# Antibody recognition of an actinomycete N-acetyltransferase

The target was an N-acetyltransferase from Actinomycetes, possibly a single domain of it, with this sequence: MKSDAKVTDAPGARRYEAHVEGRLAGFATYIRTPEMVAFLHTEVDPEFEGRGVGSSLARHALDEARERGQSVLAACPFIAGWIAHHPEYEDLEYRPRSAVSD

The starting antibody Fv was: VH: EVQLVQSGAEVKKPGESLKISCKGSGYTFFANVIGWVRQMPGKGLEWMGDIFLDESVTTYSEKFKVQVTISADKSISTAYLQWSSLKASDTAMYYCARVIYISSSGGYGYLDYWGQGTLVTVSS VL: DIVMTQTPLSLSVTPGQPASISCRSSQSVVNILGNTLLHWYLQKPGQSPQLLIYKASNRASGVPDRFSGSGSGTDFTLKISRVEAEDVGVYYCSQGLQKPATFGQGTKVEIK

A model of the two together, with the target as the first chain:
Amino acid sequence: MKSDAKVTDAPGARRYEAHVEGRLAGFATYIRTPEMVAFLHTEVDPEFEGRGVGSSLARHALDEARERGQSVLAACPFIAGWIAHHPEYEDLEYRPRSAVSD
Amino acid sequence: EVQLVQSGAEVKKPGESLKISCKGSGYTFFANVIGWVRQMPGKGLEWMGDIFLDESVTTYSEKFKVQVTISADKSISTAYLQWSSLKASDTAMYYCARVIYISSSGGYGYLDYWGQGTLVTVSS
Amino acid sequence: DIVMTQTPLSLSVTPGQPASISCRSSQSVVNILGNTLLHWYLQKPGQSPQLLIYKASNRASGVPDRFSGSGSGTDFTLKISRVEAEDVGVYYCSQGLQKPATFGQGTKVEIK
Repeated sequence: MKSDAKVTDAPGARRYEAHVEGRLAGFATYIRTPEMVAFLHTEVDPEFEGRGVGSSLARHALDEARERGQSVLAACPFIAGWIAHHPEYEDLEYRPRSAVSD
Repeated sequence: EVQLVQSGAEVKKPGESLKISCKGSGYTFFANVIGWVRQMPGKGLEWMGDIFLDESVTTYSEKFKVQVTISADKSISTAYLQWSSLKASDTAMYYCARVIYISSSGGYGYLDYWGQGTLVTVSS
Repeated sequence: DIVMTQTPLSLSVTPGQPASISCRSSQSVVNILGNTLLHWYLQKPGQSPQLLIYKASNRASGVPDRFSGSGSGTDFTLKISRVEAEDVGVYYCSQGLQKPATFGQGTKVEIK
């Protein structure tokens, strides 16, 4: 199902924003470095539930991270769950260089 | 306050179909994942599968994927667990729960809020 | 599937005394980011399960501080510093590293 949300990056607010018919319907906050982006919190306005707002935020943000060559740390549960249900985005997840350092 | 309210107890015969429900309130239901857990009489807990509600994308335990269907109606903030043909061995308590994912490759998380349970009894 | 093994399976405790439950996983439940995906649930008599501890040591909202979790890798412990009558029920550990999520057999805690 296609969402009617338009997603844009608002770097001054450190968040992606989703607008539906010109109104802010949701956002995903982040911290970004040249190498990665960490998504911290995702919120969807209850008035816009059921319209694919959260999924549009996740898809757009992760597509943009891929275009920038950034890895993704999904600290917020929504984006973590979204990735878990969209395996084609798993390659973006942040991986420490020393994954076997125990 | 987060609540998951399940449909009432069911008494059924083998071969009958059944669809039980789990309705969420007090949070943005569509931005969440609902899991289903079975508890057979006198037994422990078994994860059956979950559904990402915003897009109705499901995952199943291999044990259950041919036995049940998990679905949702996001217009009414409701997830479902459904059997096309019940067996006596389906007699159990069924819980829905909100799943909180923790960032990891292919991982899962934990179940922070649980519904009250739906007792399904299947007997001749 | 990751197998979760609890000991003991049953525990009778005098009120006010400590209790300790062990949980062992068949493989590490630590993800590549270092998060320990080991969780504890309590199912009180006649109730649905409730989250007690997530990520090995974090208490869920509303859980009293007499409950604590510890451990790493494959060996984990839930401790109740002073058991109260309301703590009666079955305690389950669970791993959330892989699907399917799996649970221990449960430990029934009773007051003697």

The site comprised the target's P77–H85 helix, the loop leading into a second helix around G52 and S55, and the segments L73–A74 and E93–P96. Antibody residues are marked VH or VL, and unmarked residues belong to the target. Numbering is sequential along each chain. All structures and effects on binding described here came from a predictive model, not from experiments.

Design 1. VH E55D shortened a CDR-H2 glutamate that lay against target S55, formed a salt bridge with R59 and hydrogen-bonded to W82 and H86. The calculation favored the mutation, which became part of the parent sequence, the best design so far. The aspartate lost the salt bridge but bonded to S55, W82 and H86, while VH T59 gained contact with H85. The shorter side chain probably placed its carboxylate better among the three polar groups.

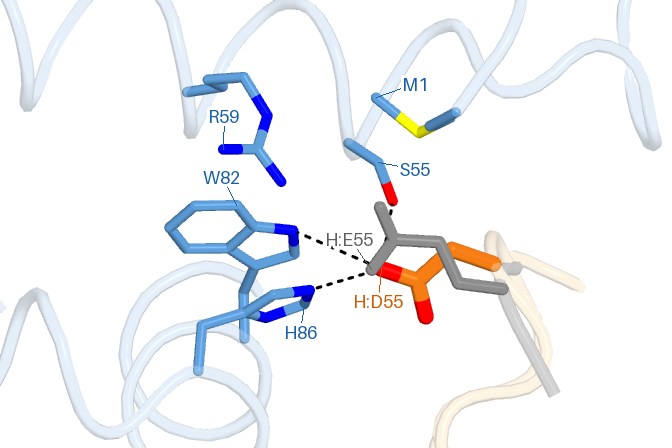
VH E55D near target S55, R59, W82 and H86, with the old side chain gray, the new one orange and target residues blue. Each close-up shows one of several predicted models, with close polar atoms joined by dashes; the discussion ignores those that don't recur across predictions.

Design 2. VH V33T + I51L + Y108S changed, respectively, a residue resting on target H85, one grazing it and one without steady contact. The combination was favored and carried forward. VH T33 and VH L51 only brushed H85, VH S108 made no steady contact, and packing by VH T59 on H85 and VH S103 on A74 disappeared. These contacts did not explain the gain.

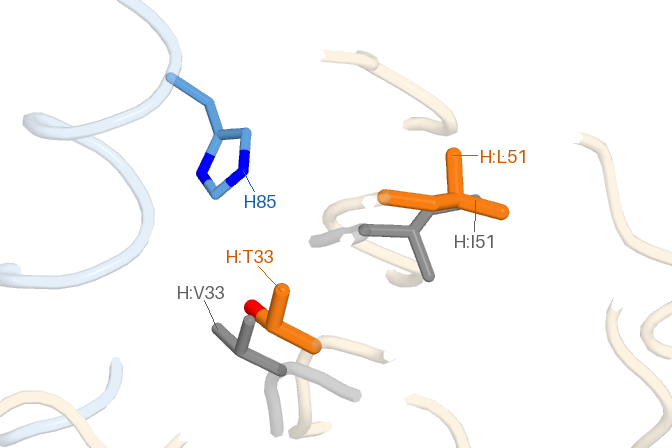
VH V33T + I51L beside target H85.

Design 3. VH A31V + D55M + I102N replaced an alanine skimming target F78, the aspartate bonded to S55, W82 and H86, and an isoleucine with no steady partner. The calculation strongly disfavored the design and could not place the antibody reliably. Methionine's inability to reproduce the carboxylate's bonds was a plausible cause, although it was not tested alone.

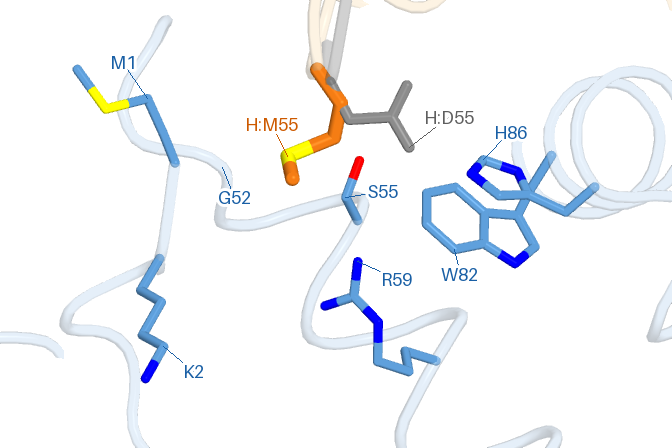
VH D55M with target S55, R59, W82 and H86.

Design 4. VH D55E + V57Q lengthened the same aspartate and replaced a valine lying against target H85. The pair was strongly disfavored. The glutamate still touched S55 but bonded only to H86, while the glutamine contacted H85 and bonded to its backbone. VH F52 lost G81, and VL K99 lost a bond to the A84 backbone. As design 1 suggested, glutamate was probably too long here, though the glutamine may have added to the penalty.

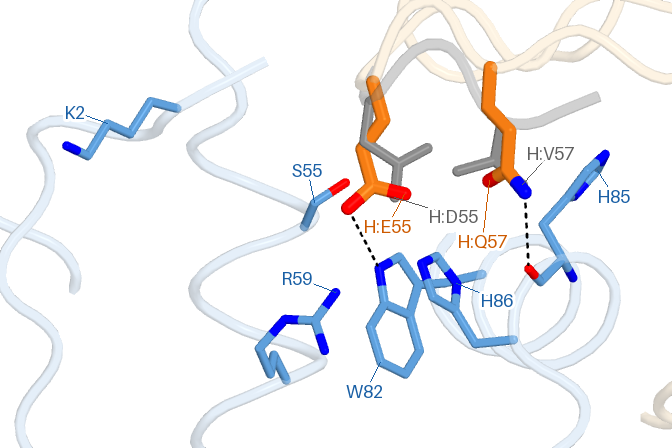
VH D55E + V57Q with target S55, W82, H85 and H86.

Design 5. VH T28H + F52E altered a threonine touching target E49 and a phenylalanine seated against F78, G81, W82 and H85. The calculation disfavored this by a wide margin. The histidine added a bond to E49 and contact with P46, but the glutamate retained only H85. A charged group was probably a poor substitute for a ring on this largely aromatic helix face.

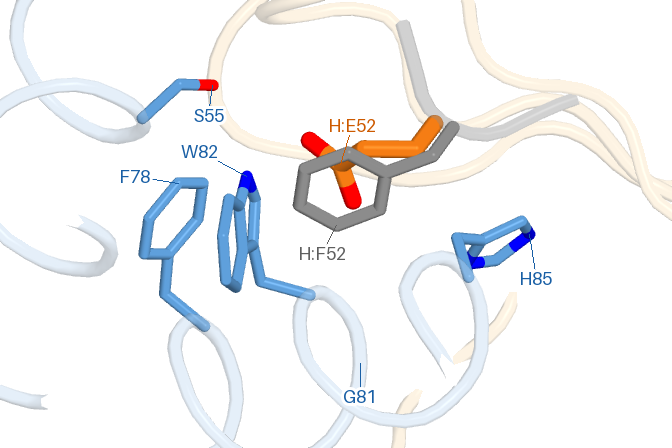
VH F52E with target F78, G81, W82 and H85.

Design 6. VH D50L + L51H + T58I replaced an aspartate hydrogen-bonded to target H85 and two residues that grazed it. The design was heavily disfavored. Leucine lay against H85 without bonding, and the other two new residues made no steady contact. VH T59 and VH Y101 bonded to H85 instead, the latter losing its packing there. These neutral partners may have compensated poorly for the carboxylate.

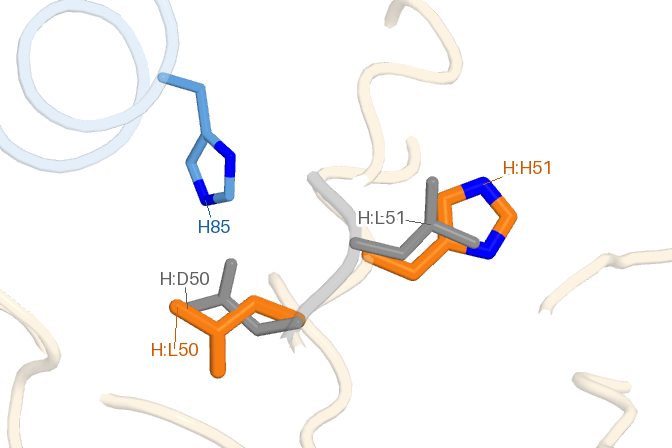
VH D50L + L51H beside target H85.

Design 7. VH A31G + D55P changed the alanine near target F78 and the aspartate bonded to S55, W82 and H86. The calculation strongly disfavored them. Glycine still skimmed F78, while proline only brushed G50, G52 and S55. VH D54 gained bonds to G52 and S55, but VL K99 lost its bond to A84. Proline's nonpolar, rigid ring probably suited this polar site badly.

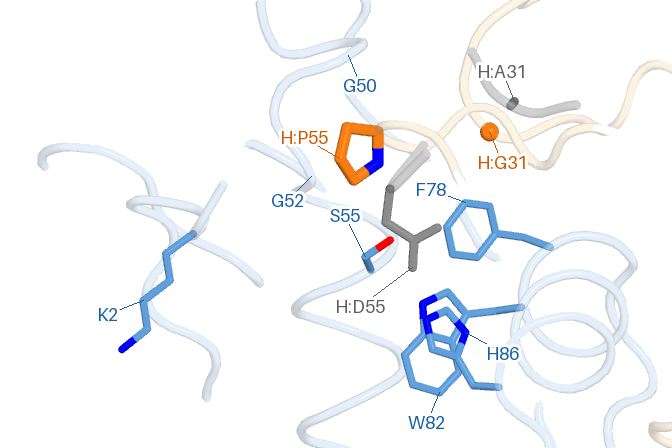
VH A31G + D55P with target G52, S55, F78, W82 and H86.

Design 8. VH T28N + D54T + D55T replaced the threonine on target E49 and two adjacent aspartates. VH D54 had touched G52, G54 and F78 and bonded to the S55 backbone and side chain, while VH D55 held its three bonds. The result was sharply disfavored, with no dependable model of the complex. Threonines probably could not replace the carboxylates, particularly at the start of a helix, where negative charge is often stabilizing.

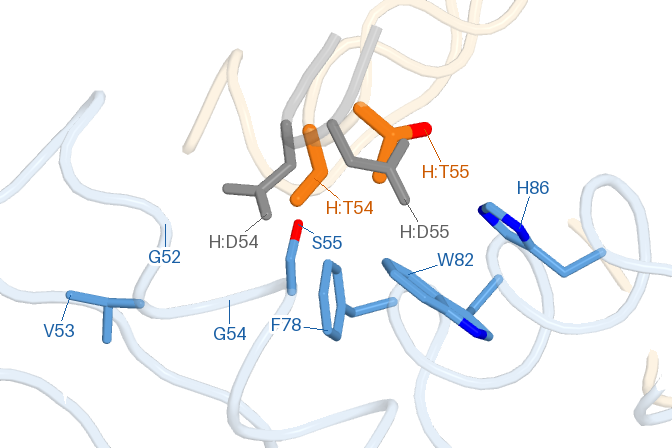
VH D54T + D55T with target G52, G54, S55, W82 and H86.

Design 9. VH T33Q + S104F changed a threonine grazing target H85 and a CDR-H3 serine that lay against A74, bonded backbone to backbone. This design was strongly disfavored by the calculation. Glutamine skimmed F78, phenylalanine rested on E93 and Y94, and VH S103 picked up a bond to the A74 backbone. The bulky ring may have disrupted the original backbone pairing, although the glutamine's share was unknown.

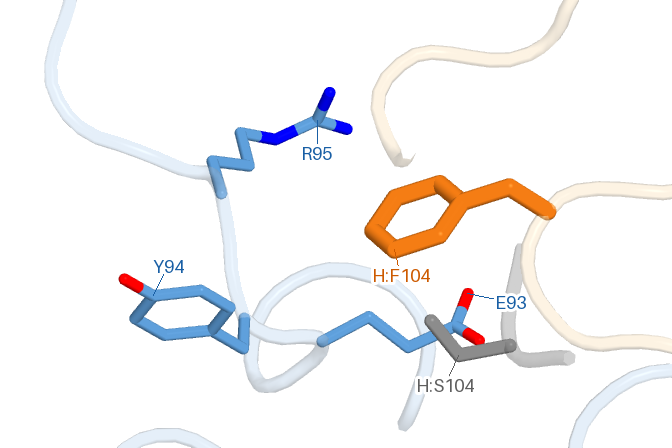
VH S104F near target E93, Y94 and R95, with the previous antibody superimposed on the new pose.

Design 10. VH T59D + S105Y replaced two lightly engaged residues, the first near target A84 and H85 and the second near E93. The calculation favored the design, and it became the parent sequence. The aspartate remained peripheral, whereas the tyrosine lay against E93 and Y94 and bonded to both backbones. VH S104 gained a bond to E93, and VH T33 settled against H85. The tyrosine's reach offered a likely explanation, but neither mutation was tested separately.

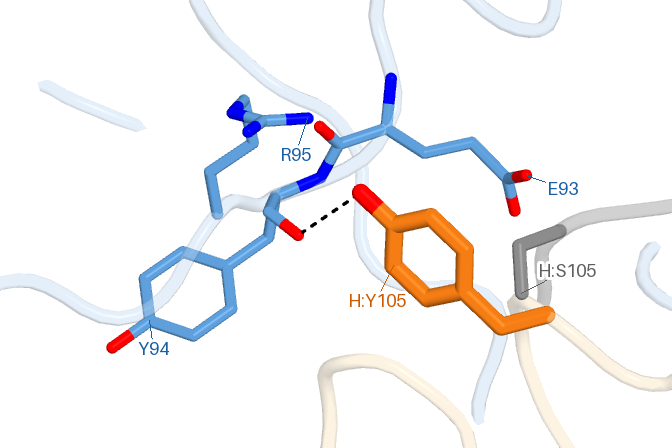
VH S105Y with target E93, Y94 and R95.

Design 11. VH F52V + Y101A + Y105I exchanged three aromatic residues. The first covered target F78, G81, W82 and H85, the second A80, G81, A84 and H85, and the third E93 and Y94. The set was heavily disfavored, and no reliable binding orientation emerged. Loss of broad ring surfaces probably mattered, though the individual costs could not be separated.

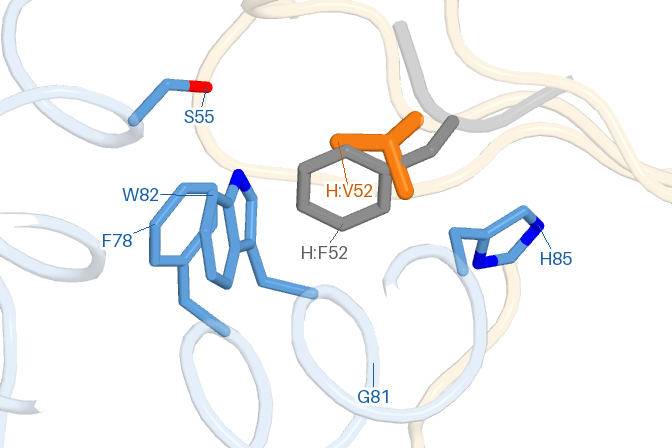
VH F52V with target F78, G81, W82 and H85.

Design 12. VH Y101F + VL I32L + VL K99A altered the tyrosine on the target's A80–H85 stretch, an isoleucine on R95 and P96, and the lysine bonded to the A84 backbone. The calculation disfavored the combination. Phenylalanine preserved the tyrosine's contacts, but leucine shifted to target A99 and alanine had no steady partner. VH T33 and VH D50 also lost packing against H85. The cost may therefore have come from the VL mutations, although a role for the tyrosine hydroxyl was not excluded.

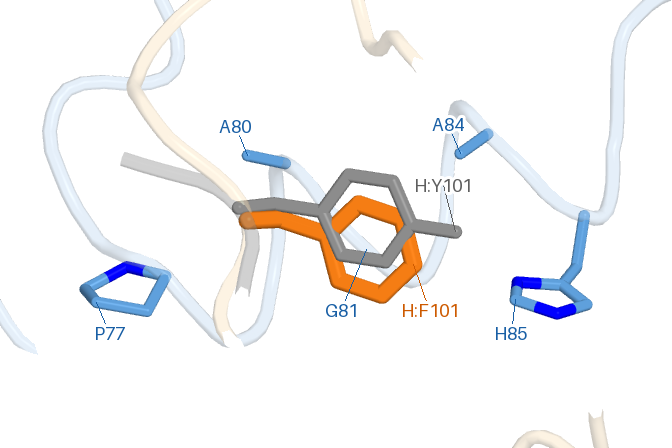
VH Y101F with target A80, G81, A84 and H85.

Design 13. VH L51Q + Y101I replaced a leucine grazing target H85 and the tyrosine spanning A80, G81, A84 and H85. The pair was disfavored by a large margin. Glutamine still grazed H85, and isoleucine reached only G81 and A84. VH S104 lost its A74 bonds and VH D50 its H85 packing, although VL K99 gained a bond to H85. A branched side chain apparently covered this helix less well than a flat ring.

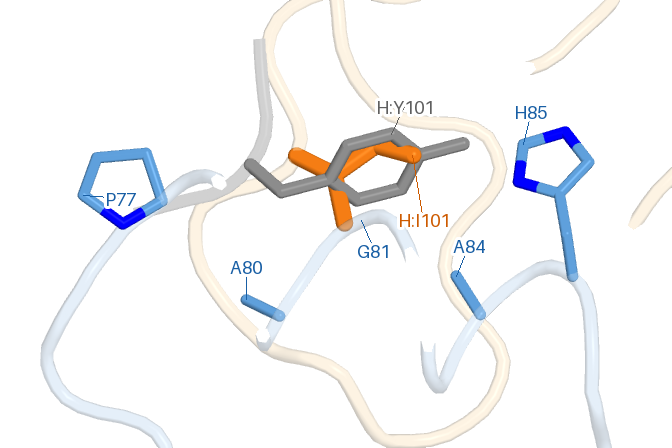
VH Y101I with target A80, G81, A84 and H85.

Design 14. VH A31Y + S104H enlarged the alanine near target F78 and the serine bonded to E93 and the A74 backbone. The design was disfavored. Tyrosine touched V44 and F78 and bonded to the V44 backbone, while histidine contacted L73, A74 and I83 without the serine's bonds. VH Y105 lost part of its hold on E93 and Y94, and VH D50 its packing on H85. The added surface probably did not repay the lost hydrogen bonds.

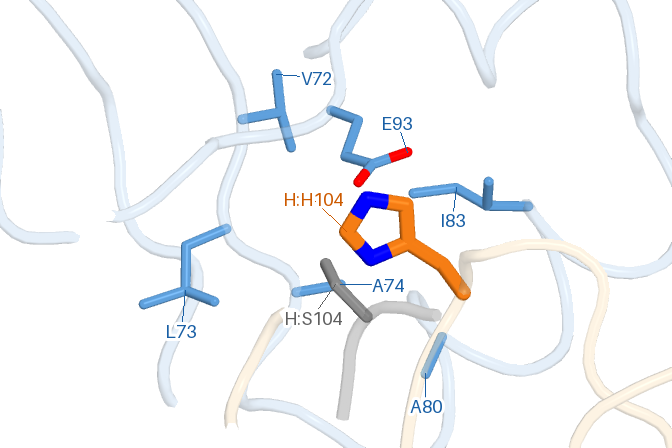
VH S104H with target L73, A74, I83 and E93.

Design 15. VH Y105W changed only the tyrosine that lay against and bonded to target E93 and Y94. The calculation was essentially indifferent, so the parent sequence kept tyrosine. Tryptophan retained the Y94 backbone bond and contacted E90, E93 and R95. Its wider surface may have offset the missing bond to E93.

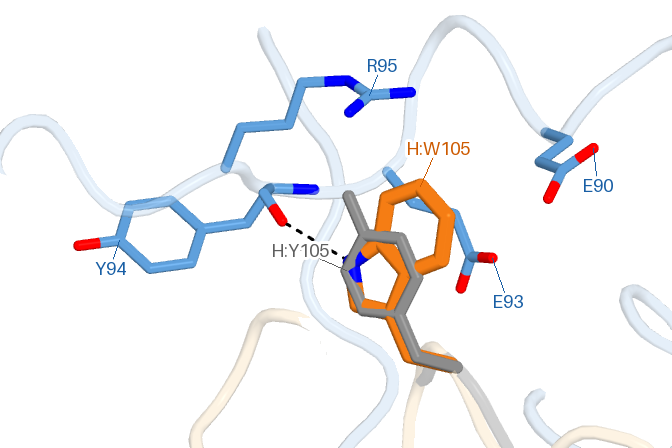
VH Y105W with target E90, E93, Y94 and R95.

Design 16. VH F52W + D59S + I102L replaced the phenylalanine on target F78, G81, W82 and H85, an aspartate brushing A84 and H85, and an isoleucine skimming A74–P77 and A80. The calculation strongly disfavored the design. Tryptophan kept the same partners, the other two positions stayed marginal, and VL K99 switched its bond from A84 to H85. Crowding by the larger ring was possible, but the contacts gave no clear explanation.

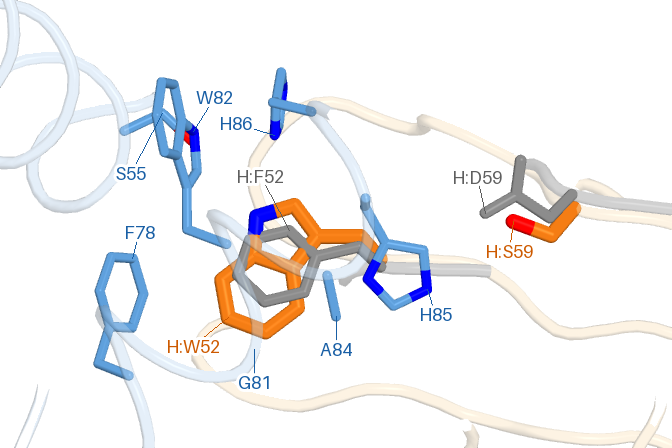
VH F52W + D59S with target F78, G81, W82, A84 and H85.

Design 10 was the best overall and was strongly favored over the starting antibody, with a confidently predicted interface. It carried VH V33T + I51L + E55D + T59D + S105Y + Y108S.

Its sequence was: VH: EVQLVQSGAEVKKPGESLKISCKGSGYTFFANTIGWVRQMPGKGLEWMGDLFLDDSVTDYSEKFKVQVTISADKSISTAYLQWSSLKASDTAMYYCARVIYISSYGGSGYLDYWGQGTLVTVSS VL: DIVMTQTPLSLSVTPGQPASISCRSSQSVVNILGNTLLHWYLQKPGQSPQLLIYKASNRASGVPDRFSGSGSGTDFTLKISRVEAEDVGVYYCSQGLQKPATFGQGTKVEIK

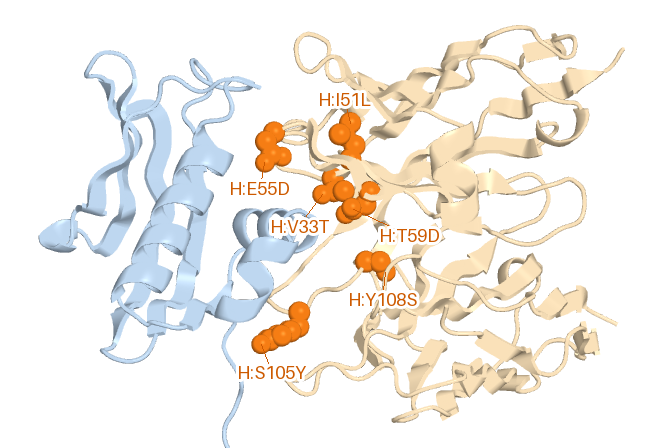
The final complex, with the target pale blue, the antibody pale orange and side chains differing from the start as orange spheres.

The predictions favored a binder that covered the target's P77–H85 helix with aromatic rings, phenylalanine at VH 52 and tyrosine at VH 101, and flanked them with short carboxylates. VH D50 engaged H85, VH D54 engaged S55, and VH D55 linked S55, W82 and H86. Only the preference for aspartate over glutamate at VH 55 was isolated by a single mutation. At the edge of the site, the favored arrangement had a small serine at VH 104 against the A74 backbone and tyrosine or tryptophan at VH 105, supported by VL K99 at A84 and by VL I32 and VL L33 around P96. The changes to avoid, judging from the disfavored combinations, were removing those carboxylates, replacing the helix-covering rings with nonaromatic residues, enlarging VH 104 and possibly enlarging VH 52.